# Fitting a nanobody to a nuclear transport factor 2 family protein

This site, on a nuclear transport factor 2 family protein from Actinomycetes, mixes oily side chains with amides and charges across helices and nearby loops. A binder must cover the nonpolar patches while leaving polar groups either a partner or access to water.

Target sequence: MRITVPDDCGNSPRNLLVSQLSVDWAAGNLDDVRAWLADDVRWEVLGDPGRDVEGALSLPRDVQEVEVYTAINHGKAASCNGCLVTPTEQIDFCHVFRFSGVAKTARIVHIRTYLVRS

Starting nanobody sequence: QVQLVESGGGLVQPGGSLRLSCAASGFVISIASVGWFRQDPGKEREFVAALDVIEGETAYADSVKGRFTISRDNAKNTLYLQMNNPKPEDTAVYYCARFLGPGDYGDSSTPSYWGQGTQVTVSS

Predicted starting complex, target first:
Amino acid sequence: MRITVPDDCGNSPRNLLVSQLSVDWAAGNLDDVRAWLADDVRWEVLGDPGRDVEGALSLPRDVQEVEVYTAINHGKAASCNGCLVTPTEQIDFCHVFRFSGVAKTARIVHIRTYLVRS
Amino acid sequence: QVQLVESGGGLVQPGGSLRLSCAASGFVISIASVGWFRQDPGKEREFVAALDVIEGETAYADSVKGRFTISRDNAKNTLYLQMNNPKPEDTAVYYCARFLGPGDYGDSSTPSYWGQGTQVTVSS
Repeated sequence: MRITVPDDCGNSPRNLLVSQLSVDWAAGNLDDVRAWLADDVRWEVLGDPGRDVEGALSLPRDVQEVEVYTAINHGKAASCNGCLVTPTEQIDFCHVFRFSGVAKTARIVHIRTYLVRS
Repeated sequence: QVQLVESGGGLVQPGGSLRLSCAASGFVISIASVGWFRQDPGKEREFVAALDVIEGETAYADSVKGRFTISRDNAKNTLYLQMNNPKPEDTAVYYCARFLGPGDYGDSSTPSYWGQGTQVTVSS
């Protein structure tokens, strides 16, 4: 899998974290994503109300390329967007994360994921 | 597929120097917490050094502080350990590792991925 991240996402710890989580999610490195989730995390994939956390974790399939576009954070909130390329489609994603606190070791309590297929 | 491949091990004289390399694939070193461990036969792996991008810092075991330097080359997706002034007690298999979750990498934190290791032997 080809991985592209922007040069300028690298100075804020939380921006680095949500970029890496998005890459791990795309690559199927699910234990690395799961390690940052609170036990009671909520993960909403917009337009897919029946999908549980395990379904959201394993949503990417056969990803050939992932590119991270932008990672930003403020307070307990962070966001990362980019795209996935599979053999059959391109999927633009945006994850919005909420952390349990402002500490660098705080776990994620909520994810909202937006997907646009083309 | 996360993969870590160590190289650069070998025989070195006390007071010399050696640089270990770890080529990473399946993740991006510049946005990950990574480090070096070492192991004597029959013993548990021992922490050596880490680059923790979450805490924004480097860390070293007391036994190597001031002698070893961890660094990375983001363009090559490669982690390094520069071993200056090695001692016979630095003889070990050295492992590159990627850390799992919000843990203390200087303690019993379990890295998520390991390389196969590279032998370093410091002549006595």

Numbering is sequential along each chain, without an antibody scheme. All structures and outcomes here are computed predictions, untested by experiment.

Initially, the binder's CDR1 loop places Val28 against target Ile3 and Val5, and Ile31 against target Leu16, Ser19 and Gln20. In CDR2, Val53 and Ile54 lie around target Leu16 and Trp36. In CDR3, Arg98 forms salt bridges with target Asp24 and Asp32. Each variant is made from and compared with the working design, the best so far.

## 1. Val53Pro

What is the expected outcome of Val53Pro in CDR2? Probably diminished binding, so valine stays.

Both residues contact target Leu16, but with proline, binder Ile54 leaves target Trp36 and Lys104 for Pro13 and Leu16. Proline's constrained backbone may redirect its neighbour.

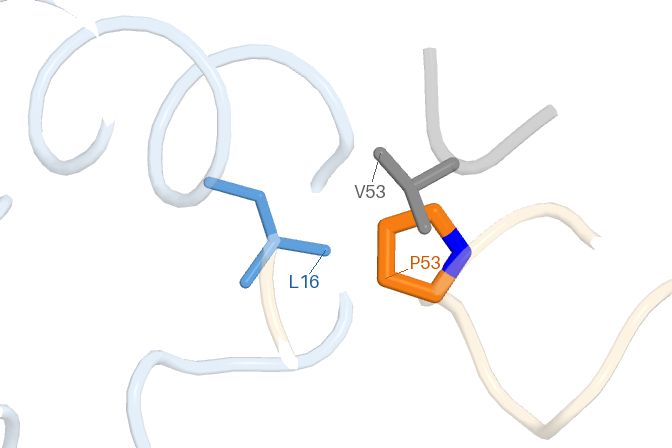
Val53Pro is shown with the old side chain gray, the new one orange and target Leu16 blue. These views use one predicted model apiece and draw its polar contacts as dashes; a bond that most other predictions lack is treated as absent in the text.

## 2. Pro111Val

What happens when Pro111Val is introduced in CDR3? Predicted binding increases, and this becomes the working design.

Neither residue makes lasting contact with the target. Elsewhere, the backbone of binder Ile31 gains a hydrogen bond to target Gln20, suggesting an indirect effect on how the loops settle.

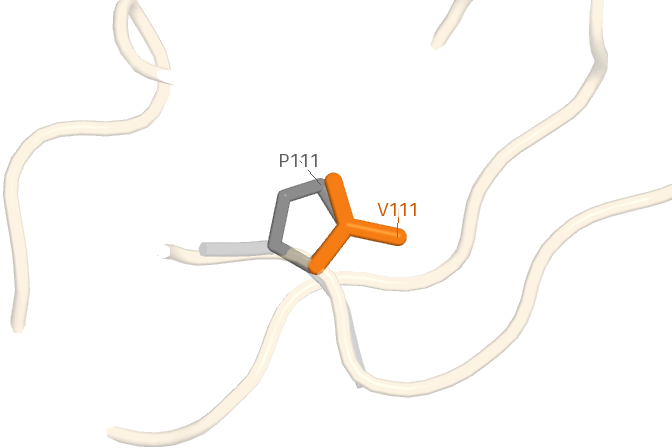
Pro111Val has no target residue near enough to be drawn.

## 3. Val53Pro with Val111 present

Is the Val53Pro variant a poorer binder than the new working design? Yes, it is predicted to be far poorer and is dropped.

Proline now only grazes target Leu16. Binder Ile54 trades target Leu17 and Trp36 for Pro13, and binder Ile31 loses its bond to target Gln20. In both backgrounds, proline seems to pull its neighbour off target Trp36.

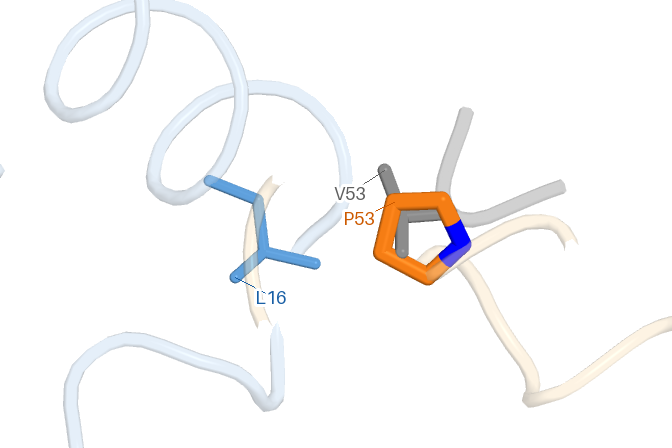
Val53Pro appears beside target Leu16.

## 4. Ile54Leu

Does Ile54Leu in CDR2 favour or disfavour binding? It is predicted to do neither appreciably, so isoleucine remains.

Isoleucine contacts target Leu17, Trp36 and Lys104, whereas leucine keeps only Trp36. A new salt bridge from binder Glu55 to target Lys104 may offset the lost packing.

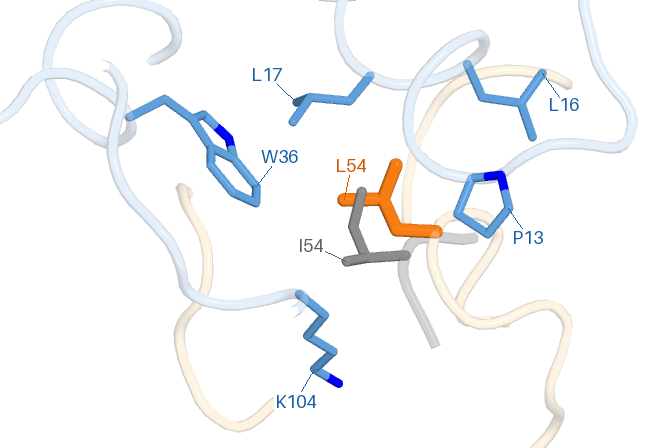
Ile54Leu is shown with target Pro13, Leu16, Leu17, Trp36 and Lys104.

## 5. Pro102Gly

How would Pro102Gly in CDR3 change engagement with the target? It weakens modelled engagement, and proline is retained.

The proline ring rests against target Trp36, Thr105 and Arg107, while glycine merely brushes Trp36. Removing the ring probably costs both contact surface and loop rigidity.

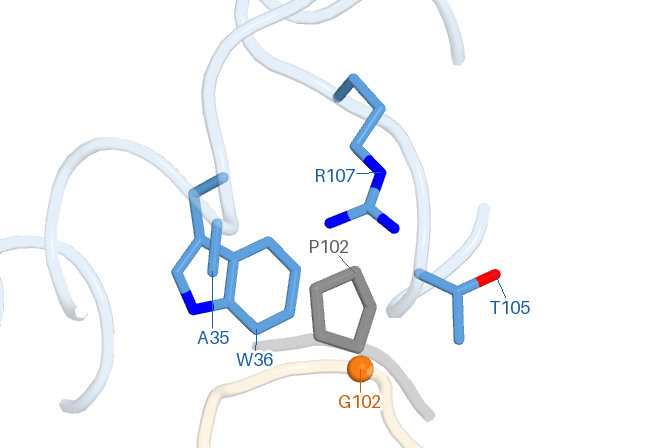
Pro102Gly is shown with target Ala35, Trp36, Thr105 and Arg107.

## 6. Val28Met

Is predicted binding increased, decreased or unchanged by Val28Met in CDR1? Decreased, so valine is kept.

Both side chains meet target Ile3 and Val5. Binder Ile31 even gains contact with target Val23, and binder Glu55 a backbone hydrogen bond to target Lys104. These contacts do not explain the decline.

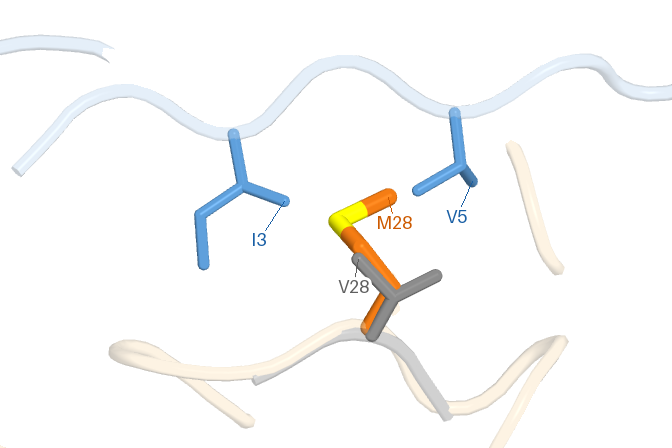
Val28Met appears beside target Ile3 and Val5.

## 7. Ile31Phe

What outcome is expected from Ile31Phe in CDR1? Probably little change in binding, so the working design stands.

Isoleucine contacts target Ser19 and Gln20, and phenylalanine also reaches Val5, Cys9 and Leu16. The backbone bond to target Gln20 passes from binder position 31 to Val28, and binder Gly26 gains one to target Asn29. However, binder Val28 loses target Ile3 and Val5, and binder Ile54 loses target Leu17. Gains and losses appear to cancel.

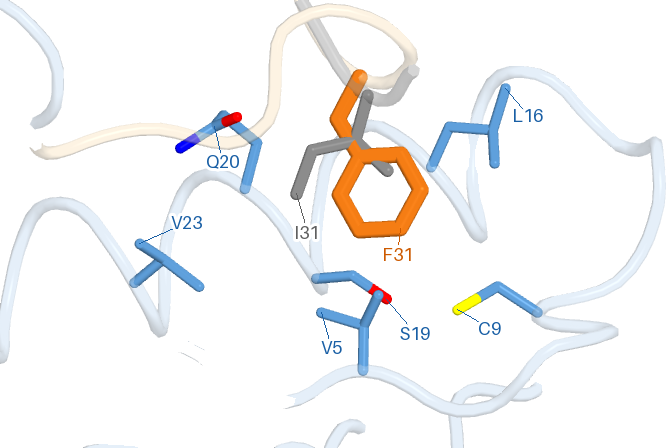
Ile31Phe is shown with target Val5, Cys9, Leu16, Ser19, Gln20 and Val23.

## 8. Gly106Thr

If Gly106Thr is introduced in CDR3, what happens? Predicted binding stays about level, and glycine remains.

Neither residue engages the target consistently, which may explain why the added side chain matters little.

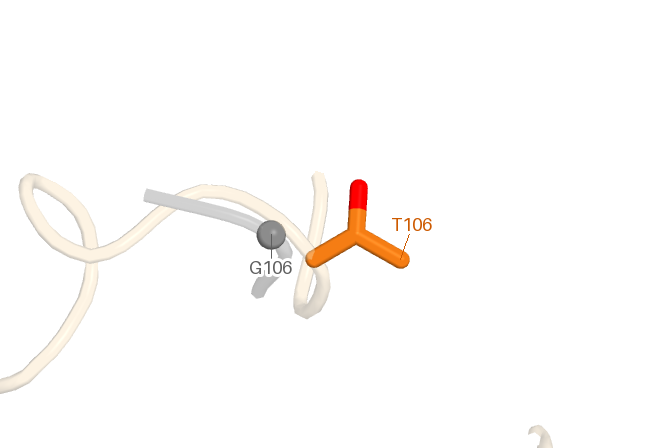
Gly106Thr has no target residue within drawing distance.

## 9. Leu100Phe

Does Leu100Phe in CDR3 give a poorer binder than the working design? Yes, by prediction, so leucine stays.

Leucine lies along target Asp31, Asp32 and Ala35, but phenylalanine loses Asp31. A flat ring may follow this helix less closely than a branched chain does.

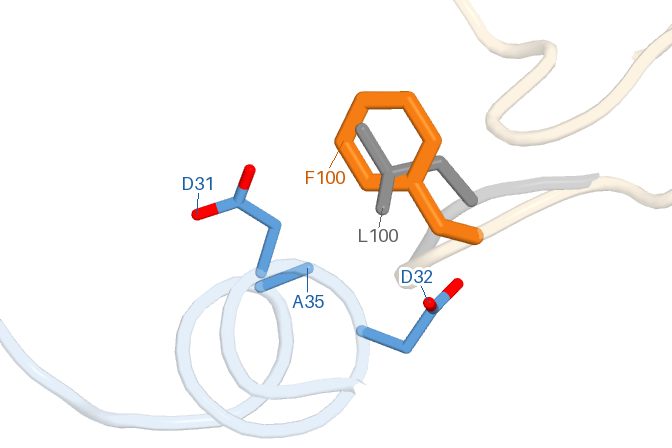
Leu100Phe appears with target Asp31, Asp32 and Ala35.

## 10. Gly26Ala

Does Gly26Ala in CDR1 help or hinder binding? Neither, to judge by the prediction, and it is not adopted.

Glycine skims target Ile3 and Asn29. Alanine makes a backbone hydrogen bond to Asn29, but binder Ile31 loses its bond to target Gln20, plausibly an even exchange.

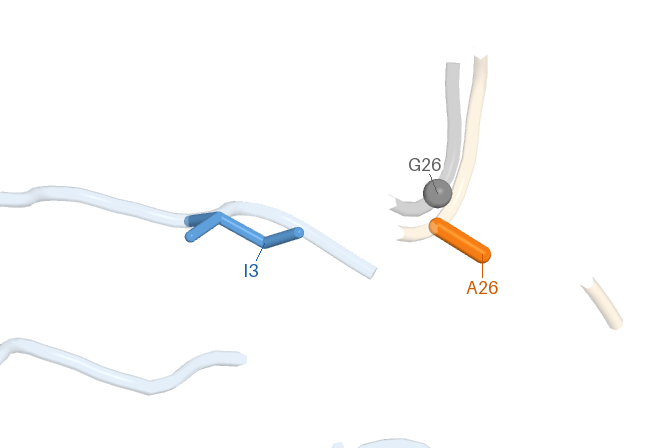
Gly26Ala is shown beside target Ile3.

## 11. Ile29Val

How would Ile29Val in CDR1 alter engagement? It strengthens predicted engagement and joins the working design.

Neither residue holds a contact with the target, yet binder Gly26 gains a backbone hydrogen bond to target Asn29. The smaller side chain may let CDR1 settle differently while preserving its bond to target Gln20.

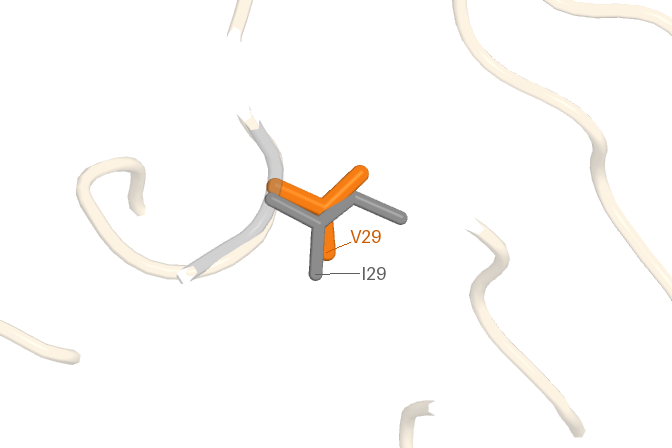
Ile29Val has no target residue close enough to appear.

## 12. Gly101Tyr

Does Gly101Tyr in CDR3 raise, lower or preserve computed binding? It lowers it greatly, so glycine stays.

Glycine hardly meets target Ala35 and Trp36. Tyrosine presses against Trp36, but binder Ile54 loses that residue and binder Pro102 loses target Thr105 and Arg107. New contacts from binder Ile31 to target Cys9 and binder Ile54 to target Pro13 apparently cannot compensate. The bulky ring probably displaces its neighbours.

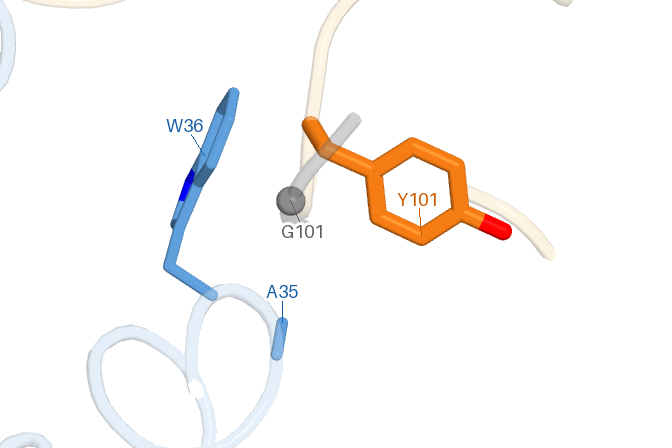
Gly101Tyr appears with target Ala35 and Trp36.

## 13. Ser33Asn

What is expected of Ser33Asn in CDR1? Probably diminished binding, and serine is retained.

Both residues make only glancing contact with target Gln20, but binder Ile54 loses target Lys104. The larger side chain may disturb the neighbouring loops.

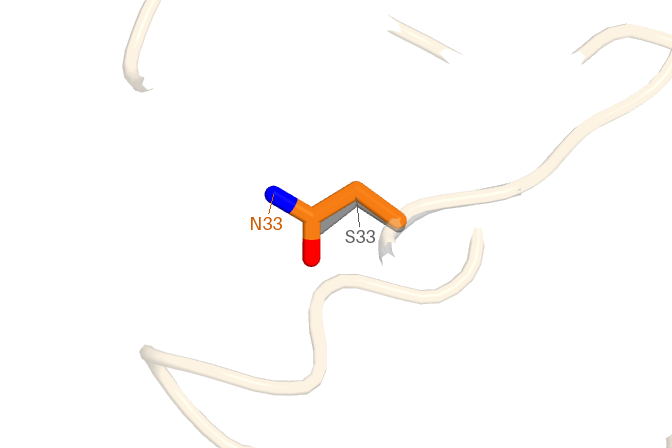
Ser33Asn has no target residue near enough to be shown.

## 14. Ser33Leu

What happens with Ser33Leu at the same position? Predicted binding decreases sharply, so serine again stays.

Leucine likewise only brushes target Gln20, while binder Pro102 loses target Arg107. That hardly explains so large a drop, though both substitutions suggest limited room here.

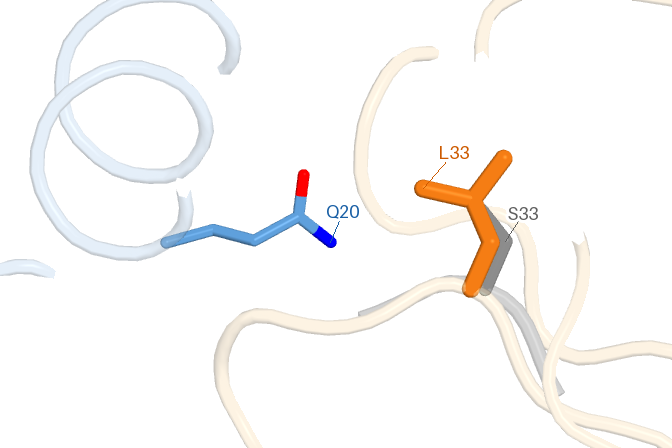
Ser33Leu is shown beside target Gln20.

## 15. Ile31Thr

Is the Ile31Thr variant a poorer binder than the working design? Yes, far poorer in the prediction, and it is set aside.

Threonine contacts target Leu16 and Gln20 but lacks isoleucine's packing against Ser19 and backbone bond to Gln20. A short, polar side chain probably covers this partly oily patch poorly.

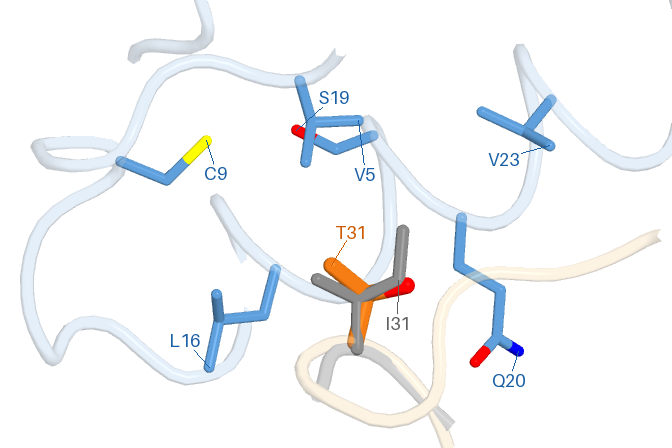
Ile31Thr appears with target Val5, Cys9, Leu16, Ser19, Gln20 and Val23.

## 16. Ala32Thr

Does Ala32Thr in CDR1 favour or disfavour binding? Modelled binding is about the same, so alanine remains.

Alanine scarcely reaches target Gln20, whereas threonine packs against it and adds a hydrogen bond. Binder Gly26 loses its bond to target Asn29, however, perhaps cancelling the gain.

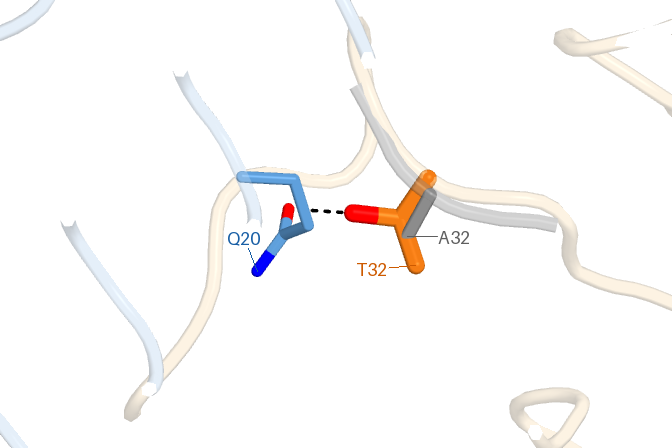
Ala32Thr is shown beside target Gln20.

## 17. Gly101Asp

How would Gly101Asp in CDR3 affect engagement? It weakens predicted engagement and is not kept.

Where glycine makes marginal contact, aspartate lies against target Trp36 and forms a salt bridge with Arg107. Yet binder Pro102 loses target Thr105, as it does with tyrosine. A side chain here may cost more in loop fit than its contacts repay.

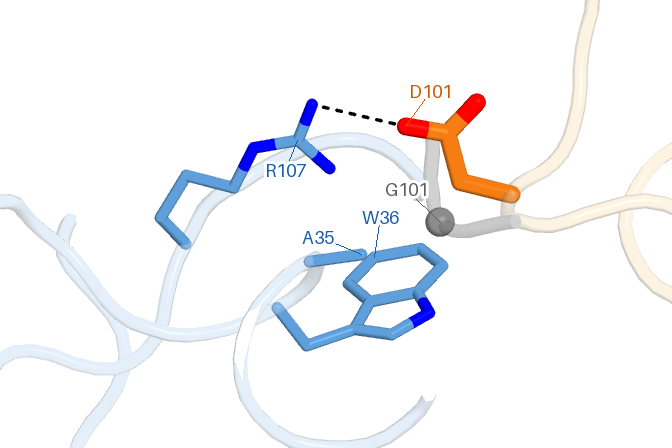
Gly101Asp appears with target Ala35, Trp36 and Arg107.

## 18. Ile31Met

Is predicted binding increased, decreased or unchanged by Ile31Met in CDR1? Increased, and the substitution is carried forward.

Methionine keeps target Ser19 and Gln20 and adds Val5, Cys9 and Leu16. Binder Val28 takes over the backbone bond to target Gln20 and loses target Ile3. Phenylalanine reaches the same patch in an earlier background, but also separates binder Val28 from target Val5. Flexible methionine may fill the space with less disturbance.

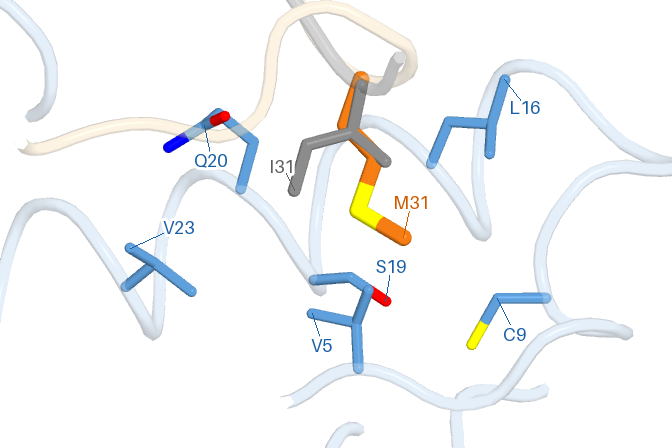
Ile31Met is shown with target Val5, Cys9, Leu16, Ser19, Gln20 and Val23.

## The final design and what the target wants

The best design combines Ile29Val, Ile31Met and Pro111Val. It has a confidently modelled interface and is predicted to bind far better than the start.

Final sequence: QVQLVESGGGLVQPGGSLRLSCAASGFVVSMASVGWFRQDPGKEREFVAALDVIEGETAYADSVKGRFTISRDNAKNTLYLQMNNPKPEDTAVYYCARFLGPGDYGDSSTVSYWGQGTQVTVSS

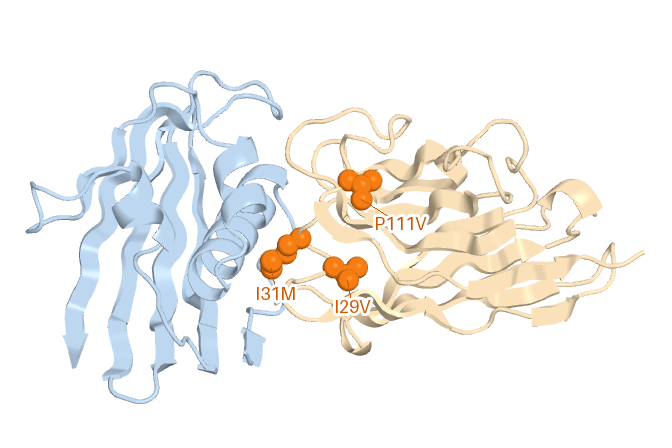
The final complex shows the target in pale blue, the binder in pale orange and the substituted side chains as orange spheres.

In CDR1, the predictions favour a long, flexible, nonpolar side chain at binder position 31, valine at 28, and backbone hydrogen bonds to target Gln20 and Asn29. In CDR2, they favour Val53 against target Leu16, and isoleucine or leucine at 54 against target Trp36. In CDR3, they favour Leu100 along the helix bearing target Asp32, and Pro102 against target Trp36 and Thr105.

Binder Arg98 pairs with target Asp24 and Asp32, and binder Ser112 and Tyr113 hydrogen-bond to that same Asp32. Positive charge and hydrogen-bond donors should suit this acidic patch, although no variant tests them. Valines at binder positions 29 and 111 seem to help indirectly.

The predictions disfavour proline at binder position 53, methionine at 28, threonine at 31, phenylalanine at 100, glycine at 102, and larger residues in place of Ser33 or Gly101. Overall, they favour new contacts that leave most of the neighbouring packing intact.